Designing a minibinder against a bacterial DUF951 domain-containing protein

How do you cover a surface that mixes exposed proline and cysteine, a few aliphatic side chains and several flexible, mostly positive charges? Nonpolar groups benefit from burial, while charged groups need either water or a partner. That is the problem this site on a bacterial DUF951 domain-containing protein poses for a 77-residue minibinder.

Target sequence: MLPDLQMKDQLRLRKPHPCGSYEWTVIRLGADIGLECNGCKHKVMLTRRELMKRMKTNLSQKERENMNVPQVSEKDID

Starting binder: NEDDPNESNDALEDRLVRVARRAVIAAKRKGPRYKGTVERFFHRFTAQNWVDEPSERNRRDANRLIREIRRFIRMIQ

Co-folded model of the target and the binder:
């Protein structure tokens, strides 16, 4: 159910880790997803369902999409 | 302090995050001697397995951790 998740993707979750960081790095792909907090390097494992519930944005995927040829701009549409 | 049975799991998690963040800030202001205590709170925070499955145990453990962190903050003020 997650979009194409890749190793080293930068994810922004909806809630921060107590260190203050919202951003995590994917360090393991499998049945469960391993994440490392960018702020304090603490590691967690989440099921894909758990990650889907908590993830706000896959920053790396958004960046990959922005590198595609612009076909329609939201600015031009609005 | 006391558990609110009507508090949603999402709200409880928000409260735990806020309290844990206060402990990080308070400990940093006091210097490095509390670094180990804060890291132990992080370990327990993560061990709650950020799964948002309804669980009486998870709610009880989260509320207990909140009380412990608040006690720590009072101690080092």
């Amino acid at each position: 159910m997650l979009p194409d998740l890749q190793m080293k993707d930068q994810l922004r979750l909806r809630k921060p880790h107590p260190c203050g960081s919202y951003e995590w790095t994917v360090i393991r792909l499998g049945a469960d997803i391993g994440l490392e907090c960018n702020g304090c390097k603490h590691k967690v494992m989440l099921t894909r369902r758990e990650l889907m519930k908590r993830m706000k944005t896959n920053l790396s995927q958004k960046e990959r999409e922005n590198m595609n040829v612009p076909q329609v701009s939201e600015k031009d549409i609005d | 302090n006391e558990d609110d049975p009507n508090e949603s799991n999402d709200a409880l998690e928000d409260r735990l995050v806020r309290v844990a963040r206060r402990a990080v800030i308070a400990a940093k202001r006091k210097g490095p001697r509390y670094k180990g205590t804060v890291e132990r709170f992080f370990h327990r925070f993560t061990a709650q397995n950020w799964v948002d499955e309804p669980s009486e145990r998870n709610r009880r453990d989260a509320n207990r951790l909140i009380r412990e962190i608040r006690r720590f903050i009072r101690m080092i003020q």

All structures and effects on binding here are computed rather than measured, reflecting how a structure prediction model judges the interface. Each candidate is made from and compared with the parent sequence, meaning the best design so far.

The first candidate combines Asn49→His in the binder's helix 2 with Asp52→Trp in the following loop, and it ranks worse. Neither it nor the starting binder is placed reliably on the target, so contacts cannot explain the difference. Both edits are dropped.

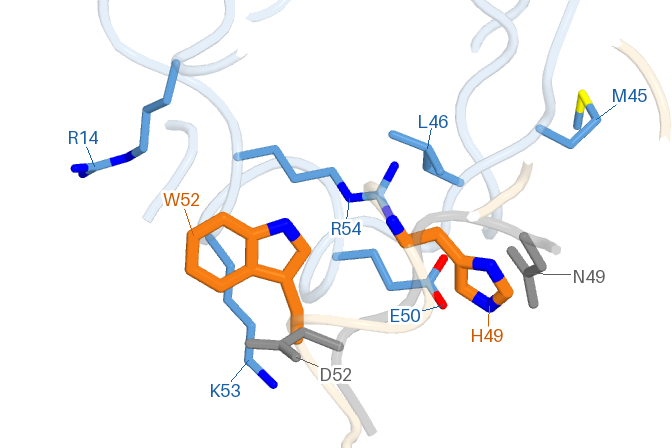
Asp52→Trp and Asn49→His with target Leu46, Glu50, Lys53 and Arg54; old side chains are gray, new ones orange and target residues blue. Here and below, any dashes link polar atoms that lie close in one sampled model; the text counts only contacts that most of the models share.

Val17→Arg, in helix 1, is predicted to be helpful and is kept. The binder now has a defined placement, with Arg17 lying against target Lys15 and Pro16 and hydrogen bonding to the Pro16 backbone. Arginine's reach and hydrogen bond donors, which valine lacks, apparently outweigh repulsion from nearby target Lys15 and Arg54.

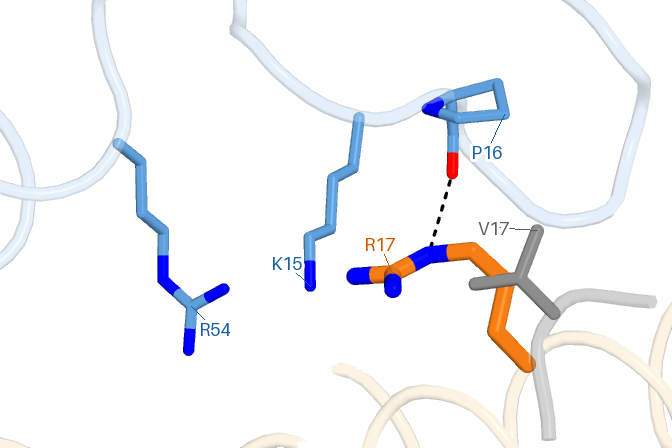
Val17→Arg with target Lys15, Pro16 and Arg54.

His43→Ser, in helix 2, ranks better and joins the parent sequence. The old histidine rests against target His42, whereas serine only grazes it. A small polar side chain may leave that target ring more room to settle against the helix.

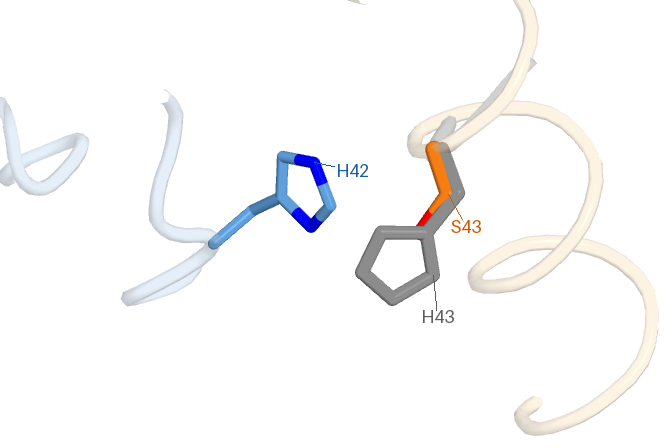
His43→Ser beside target His42.

Arg17→Lys is predicted to weaken binding greatly, so arginine stays. The model no longer settles on a binding mode. Lysine keeps the charge but lacks the flat guanidinium group, suggesting that shape and hydrogen bonding geometry at target Pro16 matter more than charge alone.

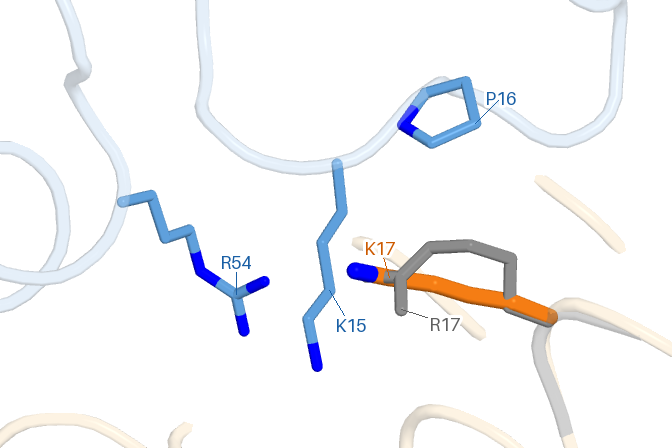
Arg17→Lys laid onto the earlier design's pose, with target Lys15, Pro16 and Arg54.

Trp50→Tyr, in the loop after helix 2, ranks far worse and is set aside. Tryptophan brushes target Glu50 and Arg54, while tyrosine finds no consistent partner. Binder Asp52 gains a salt bridge to target Lys53, but binder Glu39 loses its hydrogen bond and packing with target His42. The cost may therefore arise away from the edit.

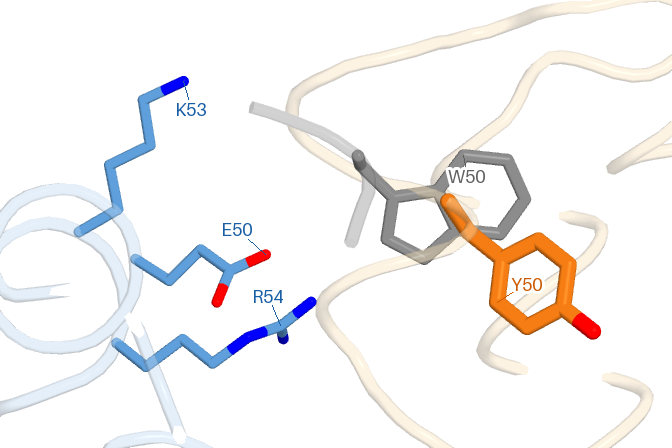
Trp50→Tyr with target Glu50, Lys53 and Arg54.

Together, Asp14→Trp in helix 1 and Gln48→Lys in helix 2 are predicted to be very harmful, and neither is kept. In the parent sequence, Asp14 forms a salt bridge with target Lys15, and Gln48 skims target Glu50 and Arg54. The candidate has no dependable placement. Removing an acid and adding a base near positive target residues could both hurt, but their effects cannot be separated.

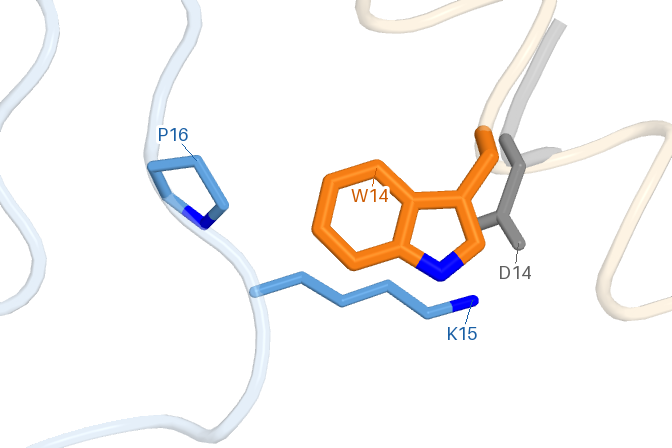
Asp14→Trp with target Lys15 and Pro16.

With Phe45→Leu in helix 2, the design ranks far worse, so phenylalanine remains. Its ring sits against target Pro18, and with leucine the binder's position becomes uncertain. Aromatic faces pair well with proline rings, an interaction that a smaller, branched side chain probably cannot replace.

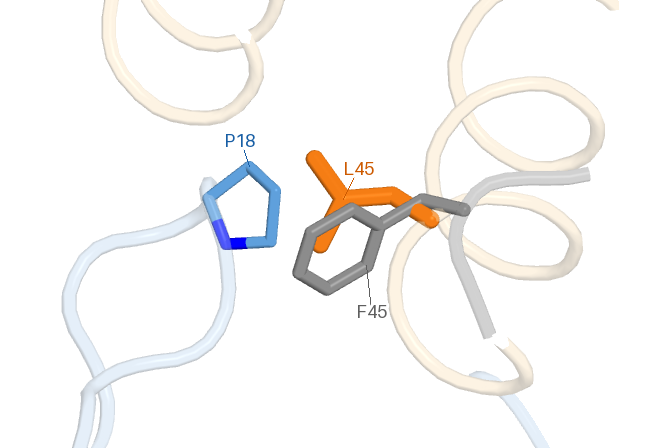
Phe45→Leu beside target Pro18.

Glu13→Ser, in helix 1, is predicted to weaken binding sharply and is discarded. Glutamate makes a salt bridge with target Arg54. Serine is short and neutral, which may be why this candidate lacks a reliable binding mode.

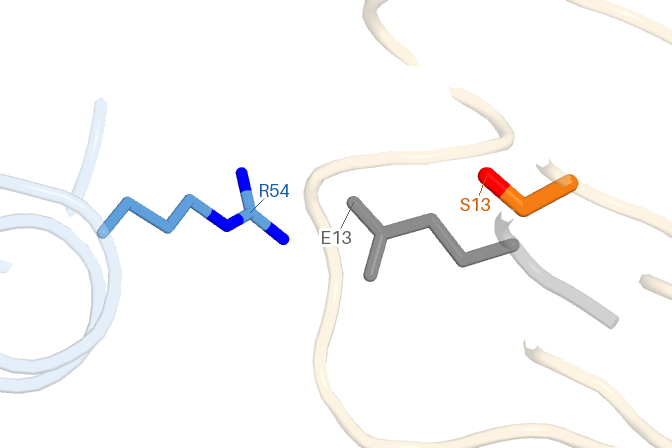
Glu13→Ser with target Arg54.

Pairing Arg17→Tyr with Val24→Trp, both in helix 1, ranks far worse, leaving the parent sequence unchanged. The edits replace the arginine bonded to target Pro16 and the valine resting on target Pro18. No trustworthy arrangement emerges, and either ring could be responsible.

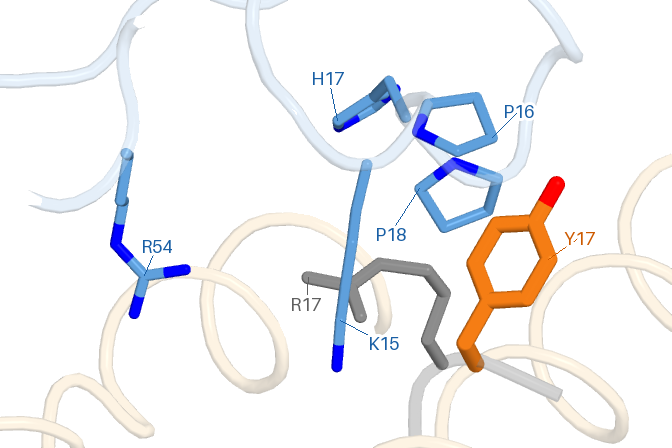
Arg17→Tyr with target Lys15, Pro16, His17, Pro18 and Arg54.

Glu13→Arg is predicted to be strongly harmful and is not retained. It replaces the salt bridge partner of target Arg54 with a like charge, and the docking becomes uncertain. As with serine, losing the acid is a plausible cause, here perhaps compounded by repulsion.

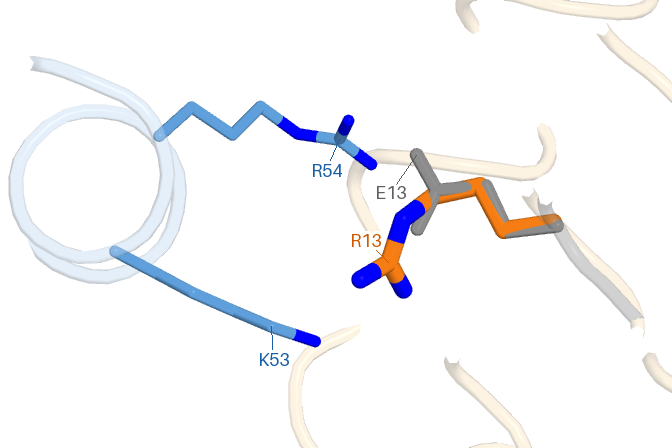
Glu13→Arg laid onto the earlier design's pose, with target Lys53 and Arg54.

Val24→Tyr is predicted to strengthen binding and is carried forward. Where valine meets target Pro18, tyrosine reaches target Cys19, and binder Arg21 gains packing against Pro18. The longer side chain seems to let helix 1 cover more of this target loop without leaving the proline bare.

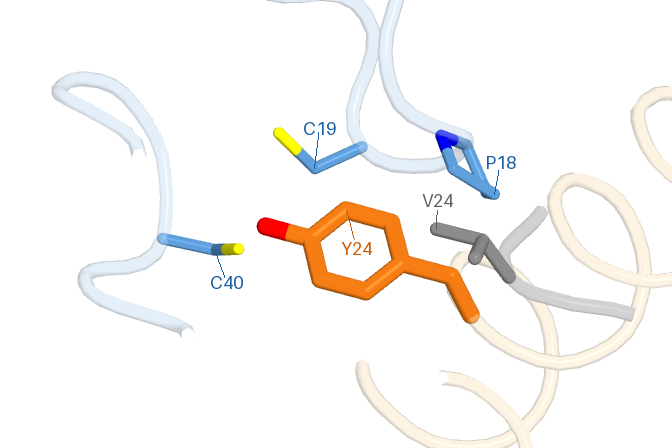
Val24→Tyr with target Pro18, Cys19 and Cys40.

Arg17→Tyr, now on its own, ranks far worse and is rejected. Tyrosine lies along target Pro16, His17 and Pro18, but gives up the packing with Lys15 and the hydrogen bond to the Pro16 backbone. New ring contacts and relief from like charge apparently do not repay those losses.

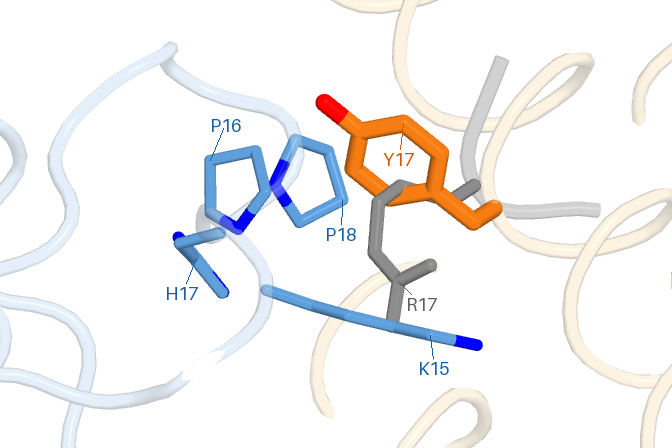
Arg17→Tyr with target Lys15, Pro16, His17 and Pro18.

Trp50→Tyr, made in the parent sequence that carries Tyr24, ranks better and is adopted. Tryptophan only brushes target Glu50 and Lys53, while tyrosine nestles against target Leu46 and Arg54. This seems to outweigh binder Val51 losing contact with target Lys53 and binder Asp52 approaching the like charge of target Glu50. The same edit ranks far worse with Val24, so its predicted effect depends on a distant position, perhaps through how the binder sits.

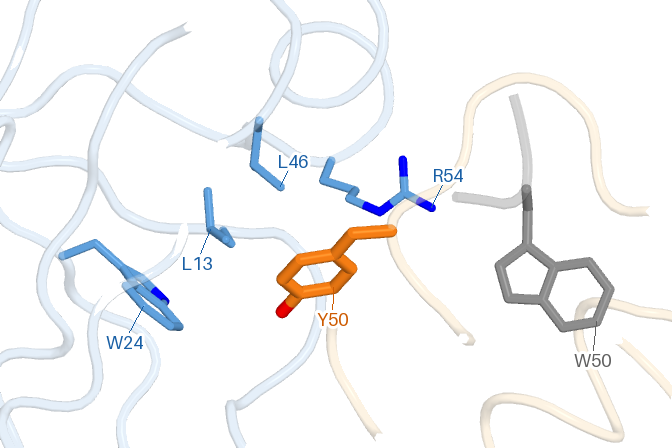
Trp50→Tyr, with the old binder laid onto the new pose and target Leu13, Trp24, Leu46 and Arg54 drawn.

Glu13→Asp is predicted to weaken binding substantially, so glutamate stays. In this parent sequence glutamate merely grazes target Lys15, whereas aspartate forms a salt bridge with it. The contacts do not explain the result, but keeping the negative charge is evidently not enough.

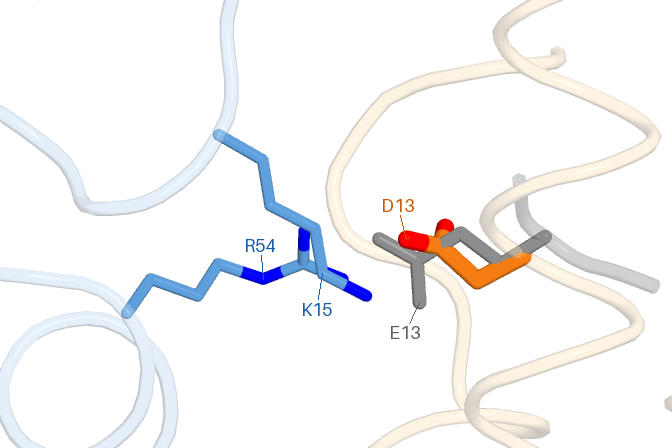
Glu13→Asp with target Lys15 and Arg54.

Thr46→Ala and Asn49→Ala, both in helix 2, are together predicted to be helpful, and both are kept. Position 46 eases away from target Val44, while position 49 retains its hydrogen bond to target Arg54, which runs through backbone. Alanine favors helices more than either old residue, so a steadier helix is one possible reason, though neither edit can be credited alone.

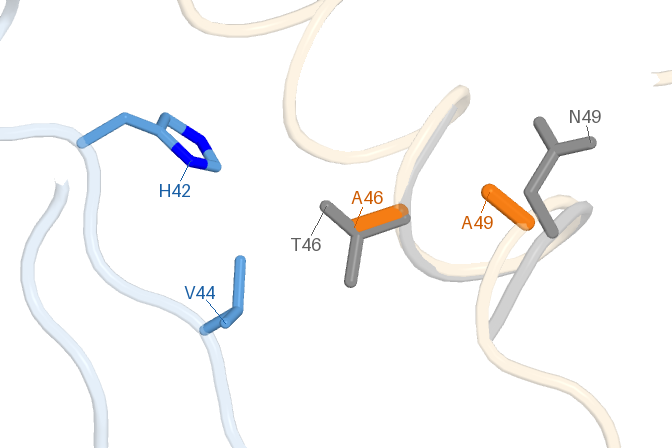
Thr46→Ala and Asn49→Ala with target His42 and Val44.

A candidate with Glu39→Ser and Ala46→Phe in helix 2 ranks far worse and is dropped. Serine loses glutamate's hydrogen bond and close packing with target His42, while phenylalanine presses against target Val44 and Leu46. Binder Tyr50 gains a backbone hydrogen bond to target Arg54, and binder Asp52 loses packing with target Arg49. The loss at His42, crowding by the new ring, or both could be responsible.

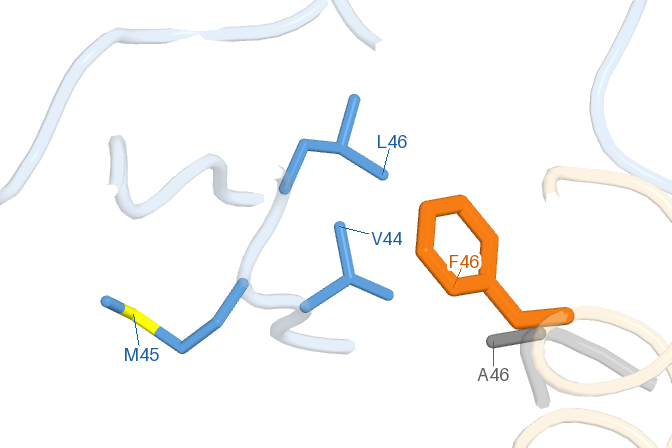
Ala46→Phe with target Val44, Met45 and Leu46.

Ala20→Leu, in helix 1, is predicted to be harmless, ranking about the same, and the parent sequence keeps alanine. Both side chains rest on target Pro18, so there appears to be room for extra bulk but little benefit from it.

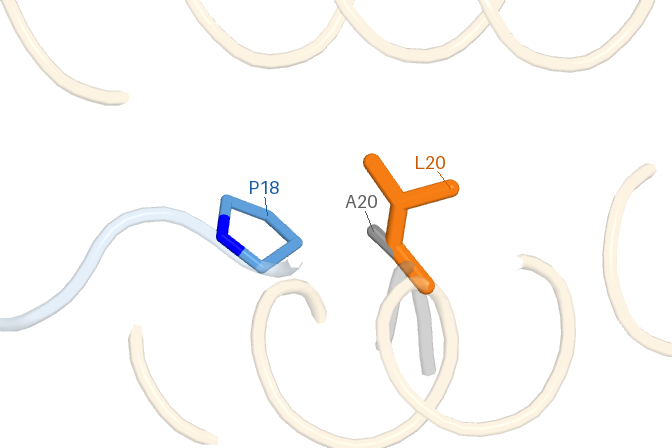
Ala20→Leu beside target Pro18.

The best design overall carries Val17→Arg, Val24→Tyr, His43→Ser, Thr46→Ala, Asn49→Ala and Trp50→Tyr. It ranks far better than the starting binder, and its interface is predicted with confidence.

Final binder: NEDDPNESNDALEDRLRRVARRAYIAAKRKGPRYKGTVERFFSRFAAQAYVDEPSERNRRDANRLIREIRRFIRMIQ

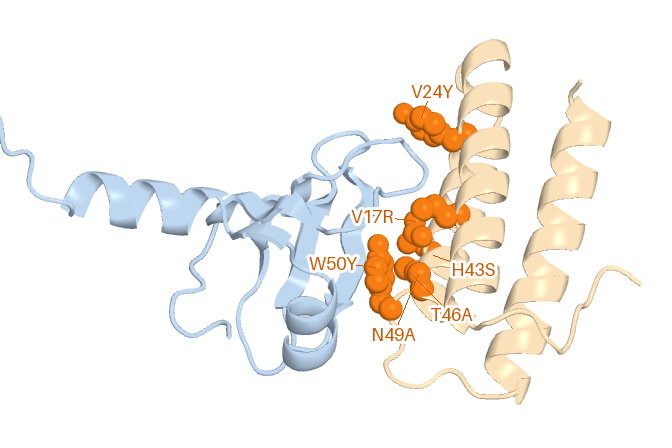
The final complex, with the target pale blue, the binder pale orange and side chains that differ from the start as orange spheres.

The predictions favor a binder that wraps the target loop from Lys15 to Cys19. On helix 1, that means an acid at 14 to pair with target Lys15, arginine at 17 to bond to the Pro16 backbone, and tyrosine at 24 to reach Cys19. Binder Arg21, never varied, hydrogen bonds to the backbone of target Pro18 and Cys19. Position 20 accepts alanine or leucine, and position 13 prefers glutamate despite having no clear contact in the final model.

On helix 2, the favored design uses aromatic rings, Phe45 and the untested Phe42, against target Pro18. Binder Glu39 and a small Ser43 hydrogen bond to target His42, and alanines at 46 and 49 do well as a pair. In the following loop, Tyr50 covers target Val44, Leu46 and Arg54, though it is favored only alongside Tyr24. Binder Ala49, Val51 and Asp52 add backbone hydrogen bonds with target Lys53 or Arg54, and Asp52 forms a salt bridge with target Arg49.

The predictions argue against lysine or tyrosine at 17, leucine at 45, and serine, arginine or aspartate at 13. Less certainly, since the edits come in pairs, they disfavor removing the acids at 14 and 39 or adding bulk at 46. Even conservative swaps can carry a large predicted cost here, so check each in the sequence where it will be used.